User: A tyrosine on a strand of this Actinomycetes ribonuclease marks the site where a nanobody (VHH) is modelled to sit. How do the two proteins meet?

The target sequence: MSRAANATLLPELRLAAQTGSRLIAGIDEVGRGALAGPVTVGVVVFDLRQLPQEVQSSGAGVWAPLDGVRDSKLLSAAARQQWQPSICDHAEAYSVQHSSPETIDAVGLTAALGAAGRAGLAAVHEQLGRPVDHVILDGVHDWLNAAVPVLTMPKADTQALSVACASVLAKVQRDGLMTQLAAEHPEFCWESNKGYGSAVHREAIRASGPTEHHRRSWSLGLEPLPGL

The starting binder: QLQLVESGGGLVQAGGSLRLSCTASGFYTIIGWFRQGPGKEREFVASIDLGTGTTYYADSVKGRFTISRDNAKNTLYLQMNSLKSEDTAVYYCATMLSFTPRLRLVGRYDYWGKGTRVTVSS

The predicted pose of the binder on its target:
């Protein structure tokens, strides 16, 4: 058993065998718990009929051009950026969508995720000229509320290649965006913390107040710190 | 609210150079330039993916035009060298929030500036 397993197409092939699905979308999100910046959803579609025969017949579900794609948190930032062209070249369709902090404040996190995910599905459906047959959604809860069948899968980004690819695209795009926003507001150190609640980030919010890029409906730690 | 303001247009002789600027505030992942010549549809010129820094160019401008961005000023530049009469157009700055294929399509871009006119005389 692999010590640090790469994602494979086995989950997608298994779903296809069980349901007759051909076009399968993997979906994952990034930034759910951040204090600043968007929540971001990646969508990657594979057409299982377009796969090389050896992928389907080998029983391992390994697809050589994308062998090495894994949970985005286990890849270096450089490795993630280098994977993006290969993922884009081999996906049948793809999209990354963002819901802004303003949207999160207006409608709540779960609705903002759903809106981004459905926008991502709409984008890939336009690219394909038809709906996908099934979605593999990372996690245990279906926040997507899509019109197509959804399989939730805990830790799908470590198992299903489509979800792992979606996680990589989403993380590359969101991390780049946070680095760009950091130029306007360097005191928050977003280039390092990516908008998550590090000590430095929370201290800067207390000192300077939240920006338009913060999720202002959230508790940002504006209460005085106890002690010291 | 997102605002896009282009500047730097003007009259220039063929073979000359011009630098366009676009000040873009707000939240976006792709920003780029389009142009519309007299009686023509808007067409793609160049774009940059802010997540990776990757640049894209229309074939008609490759090697002559360079897109770049000053992150501190949120300003996009288009350096246009070796200008030709067929480069005469209104140049528009545009942004999109999503990352999808076909970055050259007008319909993918959500927000547009009012444009800046470039005239290349022979």
């Amino acid at each position: 058993m692999s010590r640090a397993a790469n994602a494979t197409l086995l989950p997608e092939l298994r779903l296809a065998a069980q349901t007759g699905s051909r076009l399968i979308a993997g979906i994952d999100e990034v930034g759910r718990g951040a204090l600043a910046g968007p929540v971001t959803v990646g969508v990657v579609v594979f057409d299982l009929r377009q796969l090389p025969q050896e992928v389907q017949s080998s029983g391992a579900g390994v697809w050589a051009p994308l062998d090495g794609v894994r949970d985005s948190k286990l890849l270096s930032a450089a490795a993630r950026q280098q994977w993006q062209p290969s993922i884009c070249d081999h996906a049948e369709a793809y999209s990354v969508q963002h819901s802004s902090p303003e949207t999160i404040d207006a409608v709540g996190l779960t609705a903002a995720l759903g809106a981004a995910g459905r926008a991502g599905l709409a984008a890939v459906h336009e690219q394909l000229g038809r709906p996908v047959d099934h979605v593999i959604l990372d996690g245990v809860h279906d926040w997507l509320n899509a019109a197509v069948p959804v399989l939730t899968m805990p830790k799908a980004d470590t198992q299903a290649l489509s979800v792992a690819c979606a996680s990589v695209l989403a993380k590359v795009q969101r991390d780049g965006l946070m680095t760009q926003l950091a130029a306007e507001h360097p005191e928050f150190c977003w280039e390092s913390n990516k908008g998550y609640g590090s000590a430095v980030h929370r201290e800067a919010i207390r000192a300077s107040g939240p920006t338009e890029h913060h999720r202002r409906s959230w508790s940002l730690g504006l209460e005085p710190l106890p002690g010291l | 609210q997102l605002q896009l303001v282009e500047s730097g247009g003007g009259l220039v002789q063929a073979g000359g150079s011009l630098r366009l600027s676009c000040t873009a505030s707000g939240f976006y992942t792709i920003i780029g330039w389009f142009r519309q010549g007299p009686g023509k549809e808007r067409e793609f010129v160049a774009s940059i993916d802010l997540g990776t820094g990757t640049t894209y160019y229309a074939d008609s401008v490759k090697g002559r035009f360079t897109i770049s961005r000053d992150n501190a000023k949120n300003t996009l530049y288009l350096q246009m060298n070796s200008l030709k009469s067929e480069d005469t157009a209104v140049y528009y700055c545009a942004t999109m929030l999503s990352f999808t294929p076909r970055l050259r399509l007008v319909g993918r871009y959500d927000y547009w500036g009012k444009g800046t006119r470039v005239t290349v005389s022979s």

Advisor: Every structure and binding effect described here comes from computation, and none is measured in a laboratory. Numbering is sequential along each chain, with no antibody scheme.

That tyrosine is the target's Tyr94, and the binder's Phe99 and Pro101 both rest against it. Along the same strand, binder Thr100 meets Ser95 and binder Leu97 meets His98. On the neighboring target helices, the binder's Phe27 and Thr29 lie against Leu177, its Asp49 and Asn74 hydrogen-bond to Gln173 and Glu184 respectively, and its Arg108 forms a salt bridge with Glu126. Each trial compares a binder mutation with the reference, meaning the best design so far.

User: What does L50V do?

Advisor: Binder Leu50 only grazes the target's Gly176 and Gln180. The mutation is computed to be about neutral, so the starting design remains the reference. Valine sits more closely against Gln180, but that contact brings no clear benefit in this design.

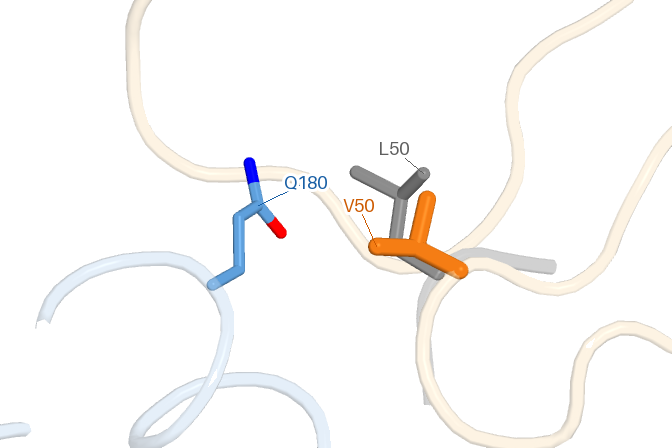
L50V beside target Gln180, with the old side chain in gray, the new one in orange and the target in blue. Throughout, dashed lines are the polar contacts of just the one model drawn; the text counts only contacts that most of the models share.

User: What about F99D?

Advisor: Binder Phe99 nestles among target Gln84, Cys88, Tyr94, Val96 and Gln173, and its backbone hydrogen-bonds to that of Val96. Aspartate here is computed to be strongly unfavorable. No reliable binding pose emerges, probably because a short, charged side chain cannot replace a ring packed between strand and helices.

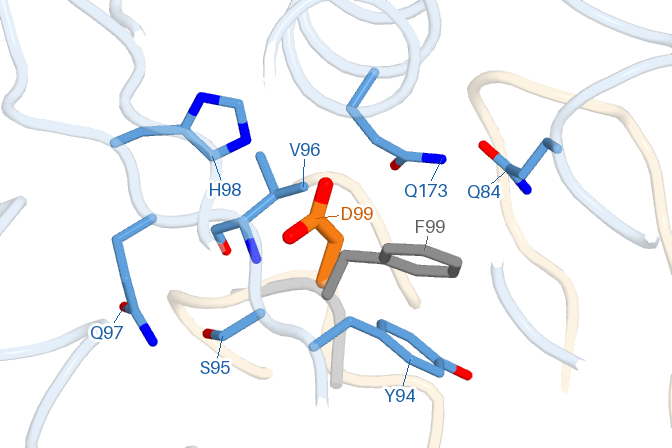
F99D laid onto the reference pose, near target Gln84, Tyr94, Val96 and Gln173.

User: And P101V, in the same loop?

Advisor: Binder Pro101 lies against the target's Tyr94 and Gln127. This trial is computed to be very unfavorable, and the binder's placement becomes uncertain. Valine is also nonpolar, so the loss may reflect proline's particular shape and its restraint of the loop backbone.

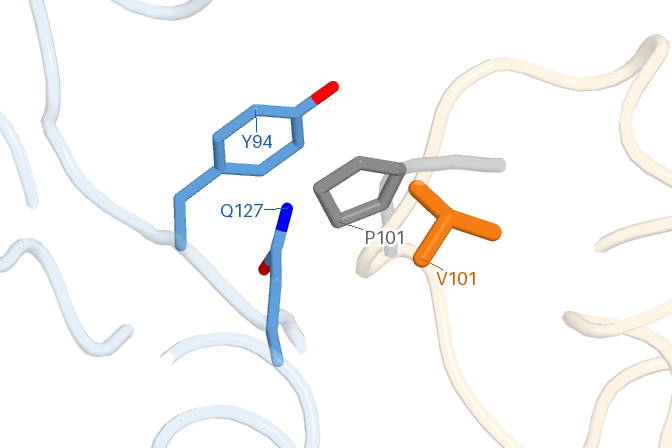
P101V with target Tyr94 and Gln127.

User: How does T100Y fare?

Advisor: Binder Thr100 rests on target Ser95. Its replacement is computed to be unfavorable. There is no dependable pose from which to read new contacts, though a bulky aromatic ring may fit poorly so near the strand.

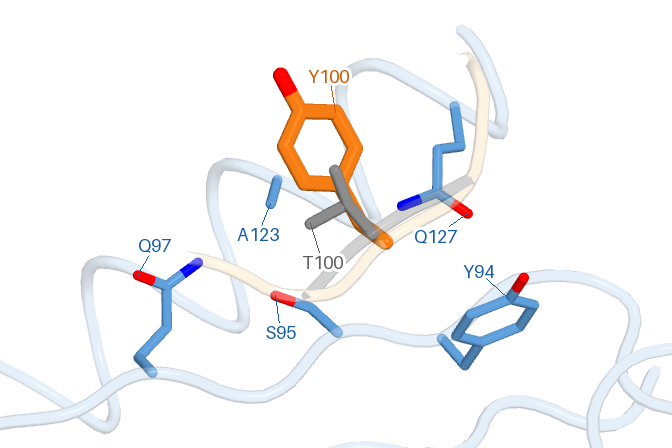
T100Y near target Tyr94, Ser95 and Gln97.

User: What happens with F27I?

Advisor: Binder Phe27 contacts target Pro38, His98, Leu177 and Leu181. The change is computed to be roughly neutral and is not kept. Isoleucine retains both leucines and reaches target His213 while giving up Pro38 and His98. This suggests that the patch accepts a hydrophobic side chain without requiring a ring.

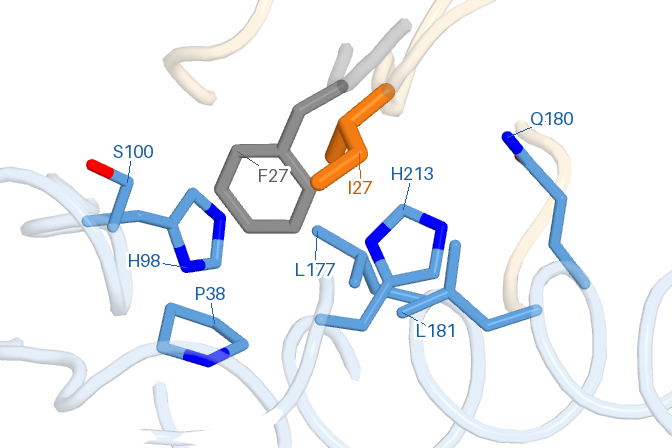
F27I among target Pro38, His98, Leu177, Leu181 and His213.

User: What does F99Q give?

Advisor: It removes the binder ring that lies between target Cys88, Tyr94, Val96 and their neighbors. Glutamine is computed to be highly unfavorable, with no convincing pose. Since it is uncharged, charge alone is unlikely to explain the aspartate result, and lost nonpolar packing fits both.

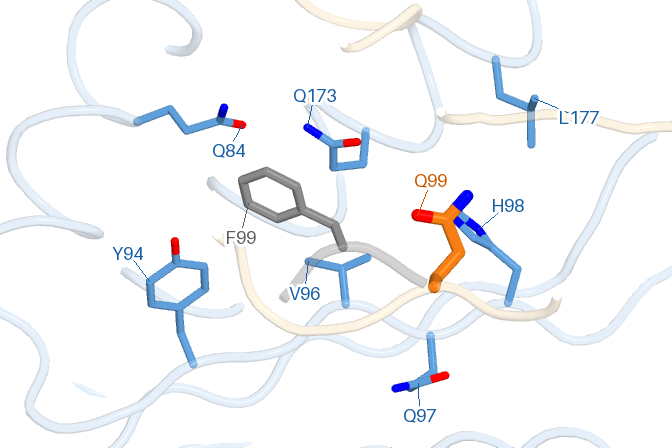
F99Q superimposed on the reference pose, with target Gln84, Tyr94, Val96 and Gln173.

User: And G51R?

Advisor: Binder Gly51 makes only glancing contact with target Gln81, Val172 and Gly176. Arginine is computed to be strongly unfavorable. The complex cannot be modelled with confidence, plausibly because so long a side chain finds too little room against the helices.

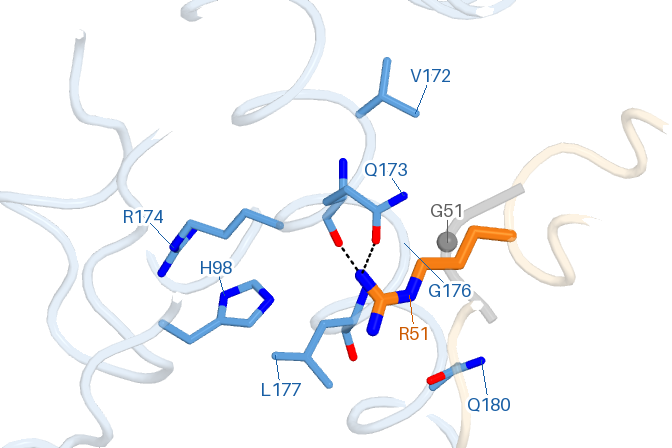
G51R beside target Val172, Gln173, Gly176 and Leu177.

User: How about S98F?

Advisor: Binder Ser98 just brushes the target's Val96 and Gln97. The mutation is computed to be very unfavorable and leaves the pose unresolved. Serine's sparse contacts do not explain so large an effect, but phenylalanine might crowd the strand or distort the loop carrying binder Phe99.

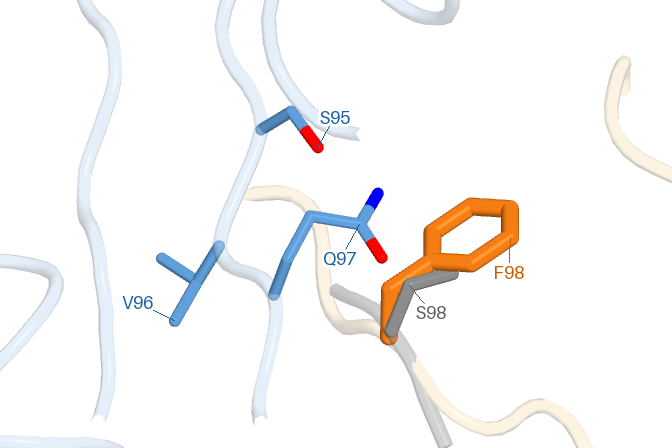
S98F laid onto the reference pose, along target Ser95, Val96 and Gln97.

User: What is the result for F99R?

Advisor: The binder again gives up Phe99, with its packing around target Tyr94 and Val96. Like aspartate and glutamine, arginine is computed to be strongly unfavorable, and no trustworthy pose results. Length apparently cannot substitute for a flat, nonpolar ring.

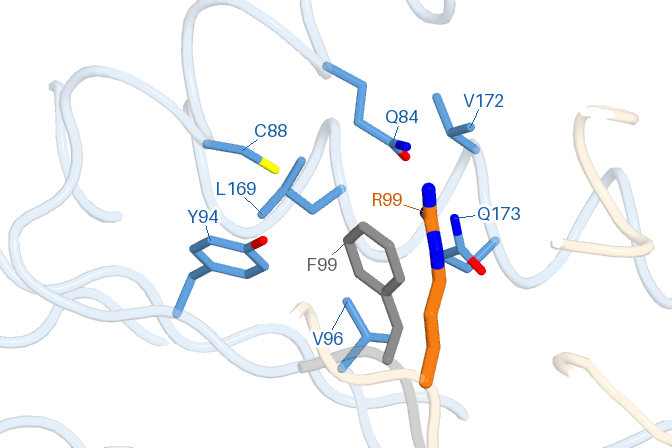
F99R overlaid on the reference pose, among target Gln84, Cys88, Tyr94 and Val96.

User: What does G51Q do?

Advisor: Binder Gly51 sits just within reach of target Gln81, Val172 and Gly176. Glutamine is computed to be unfavorable, though less so than arginine. Its placement is also uncertain, and crowding is again a reasonable guess.

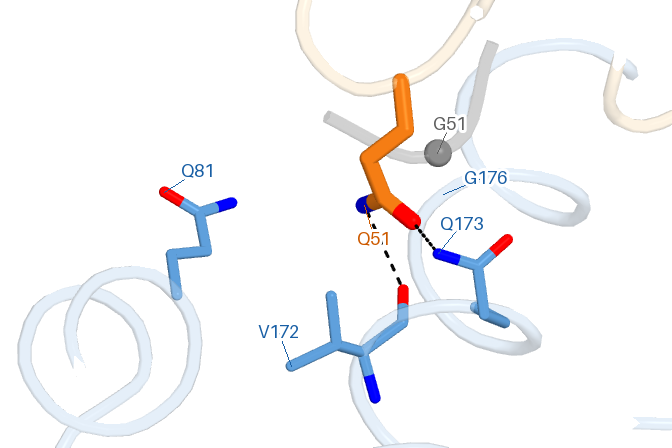
G51Q with target Gln81, Val172, Gln173 and Gly176.

User: And G51A?

Advisor: The same binder glycine skims target Gln81, Val172 and Gly176. Alanine is computed to be strongly favorable, and this variant becomes the reference.

Ala51 packs against target Val172 and Gln173, and its backbone hydrogen-bonds to Gln81. Elsewhere, binder Tyr28 gains a backbone hydrogen bond to target Gln180, while binder Thr29 eases away from His98 and binder Asn74 loses its bond to Glu184. A methyl group probably fills a space too tight for longer side chains, and it may also steady the backbone, which glycine leaves flexible.

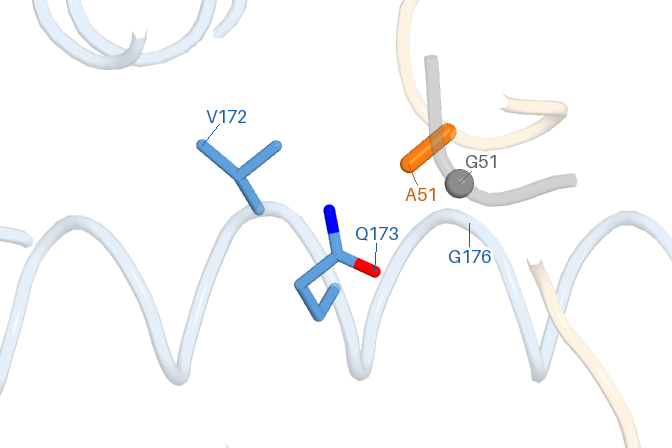
G51A beside target Val172, Gln173 and Gly176.

User: With Ala51 in place, what does Y28T do?

Advisor: Binder Tyr28 leans on target Gln180 and hydrogen-bonds to it through the backbone. The swap is computed to be essentially neutral, so the reference keeps tyrosine. Threonine preserves the hydrogen bond but not the packing, and binder Phe27 and Leu97 lose contact with target Pro38 and His98, respectively. A backbone bond needs no particular side chain, which may explain the tolerance.

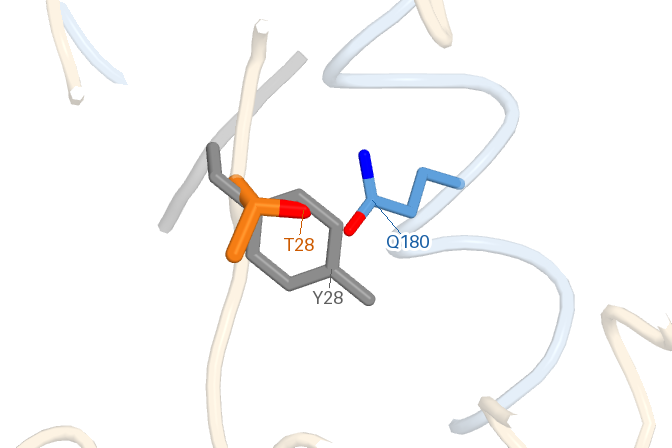
Y28T next to target Gln180.

User: What about L50V on this reference?

Advisor: Here binder Leu50 has just a faint contact with target Gln180. This time valine is computed to be favorable, and it joins Ala51 in the reference. It packs against Gln180, and binder Asn74 regains its hydrogen bond to target Glu184. The same mutation is neutral beside Gly51, so its value seems to depend on how its neighbor seats the loop.

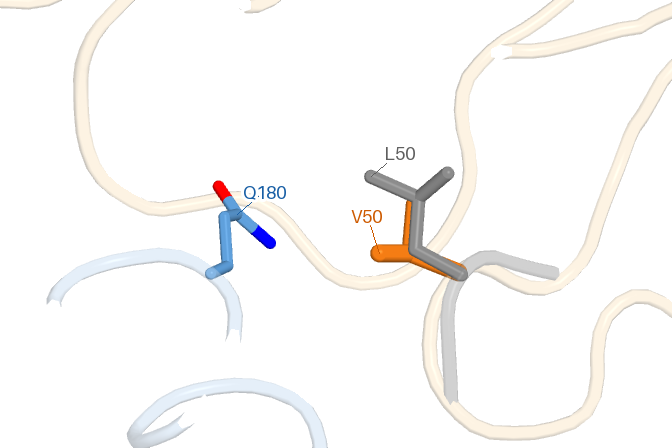
L50V in the Ala51 design, with target Gln180.

User: How does A51H compare?

Advisor: Binder Ala51 fits against target Val172 and Gln173. Histidine is computed to be highly unfavorable. It lies against target Gly176 and Leu177 instead, and binder Asp49 loses its hydrogen bonds to Gln84 and Gln173, although binder Leu97 gains a backbone bond to His98. The ring likely displaces the loop, consistent with the size limit that arginine and glutamine suggest.

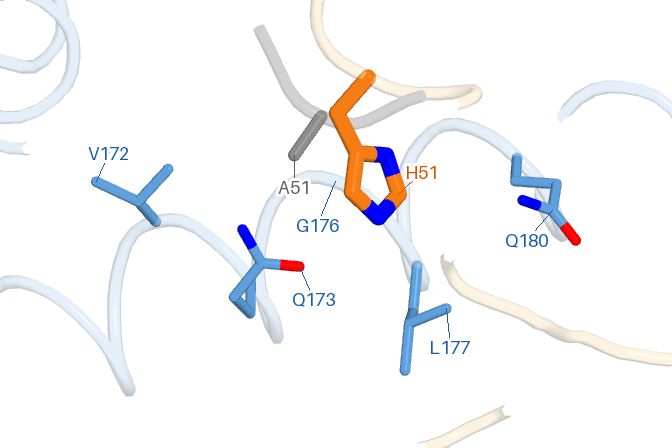
A51H among target Val172, Gln173, Gly176 and Leu177.

User: And T29V?

Advisor: Binder Thr29 now lightly touches target His98, Gln173 and Leu177. The mutation is computed to be unfavorable. Valine packs against His98 and Leu177, but binder Phe27 trades target Leu181 for His98, and binder Leu97 loses its own His98 contact. That rearrangement, or the missing hydroxyl, may cost more than the closer packing returns.

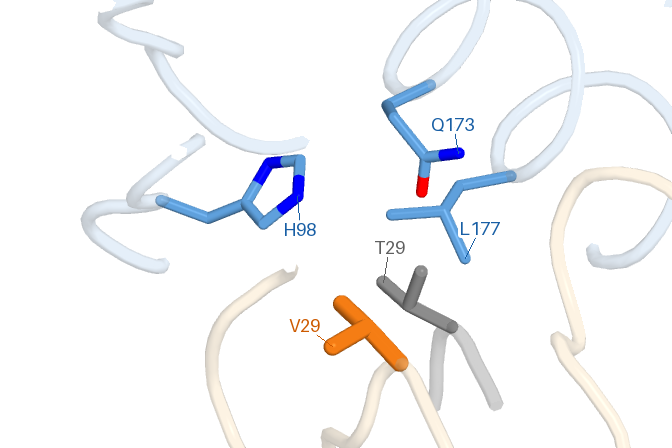
T29V near target His98, Gln173 and Leu177.

User: What happens with T100D?

Advisor: Binder Thr100 still sits against target Ser95. Aspartate is computed to be favorable and is carried into the reference. It keeps the Ser95 contact, while binder Arg102 gains packing against target Gln127 and binder Asn74 loses its bond to Glu184. Unlike tyrosine, aspartate is compact, and its charge may help position Arg102, so the benefit could be indirect.

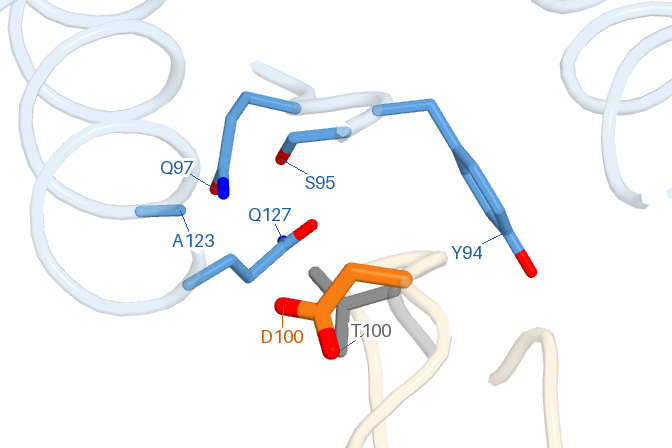
T100D with target Ser95, Gln97, Ala123 and Gln127.

User: What does R102Y do?

Advisor: Binder Arg102 forms a salt bridge with target Glu126 and lies along Gln127. Tyrosine is computed to be strongly unfavorable, so arginine stays. No reliable pose emerges, and the likely cause is the loss of the positive charge that pairs with Glu126.

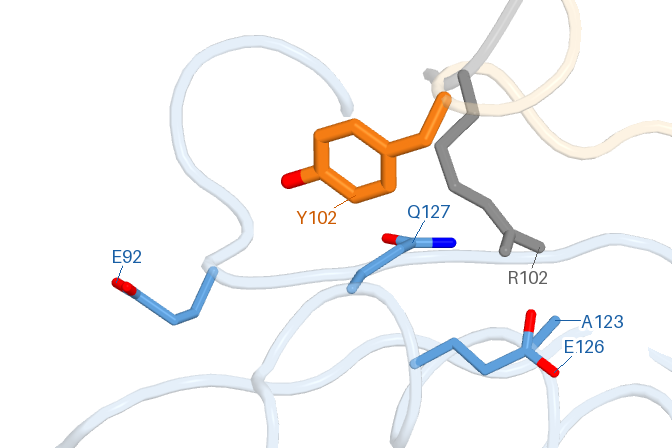
R102Y laid onto the reference pose, near target Glu92, Ala123, Glu126 and Gln127.

User: Which design ranks highest overall?

Advisor: The one combining L50V, G51A and T100D, which is computed to be far more favorable than the start and has a confidently predicted interface.

Its sequence: QLQLVESGGGLVQAGGSLRLSCTASGFYTIIGWFRQGPGKEREFVASIDVATGTTYYADSVKGRFTISRDNAKNTLYLQMNSLKSEDTAVYYCATMLSFDPRLRLVGRYDYWGKGTRVTVSS

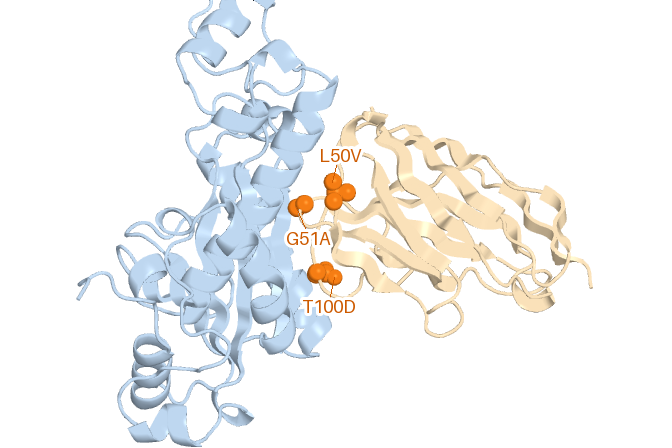
The whole final complex, with the target in pale blue, the binder in pale orange and the side chains changed by L50V, G51A and T100D as orange spheres.

User: So what does this target want from a binder?

Advisor: Along the target's strand, the predictions favor a binder loop with an aromatic Phe99 packed beside Tyr94 and backbone-bonded to Val96. They also favor a small Ser98, a compact, acidic Asp100, a rigid Pro101 and a positive Arg102 facing target Glu126.

Against the helices, they favor a methyl-sized side chain at binder position 51, with valine beside it at 50 and Asp49 hydrogen-bonded to target Gln84 and Gln173. Binder position 27 can cover target Leu177 and Leu181 with either phenylalanine or isoleucine, and position 28 keeps its backbone bond with either tyrosine or threonine.

The changes to avoid in the binder, as predicted, are polar or charged residues at 99, large side chains at 51, aromatic rings at 98, 100 or 102, and valine at 29 or 101.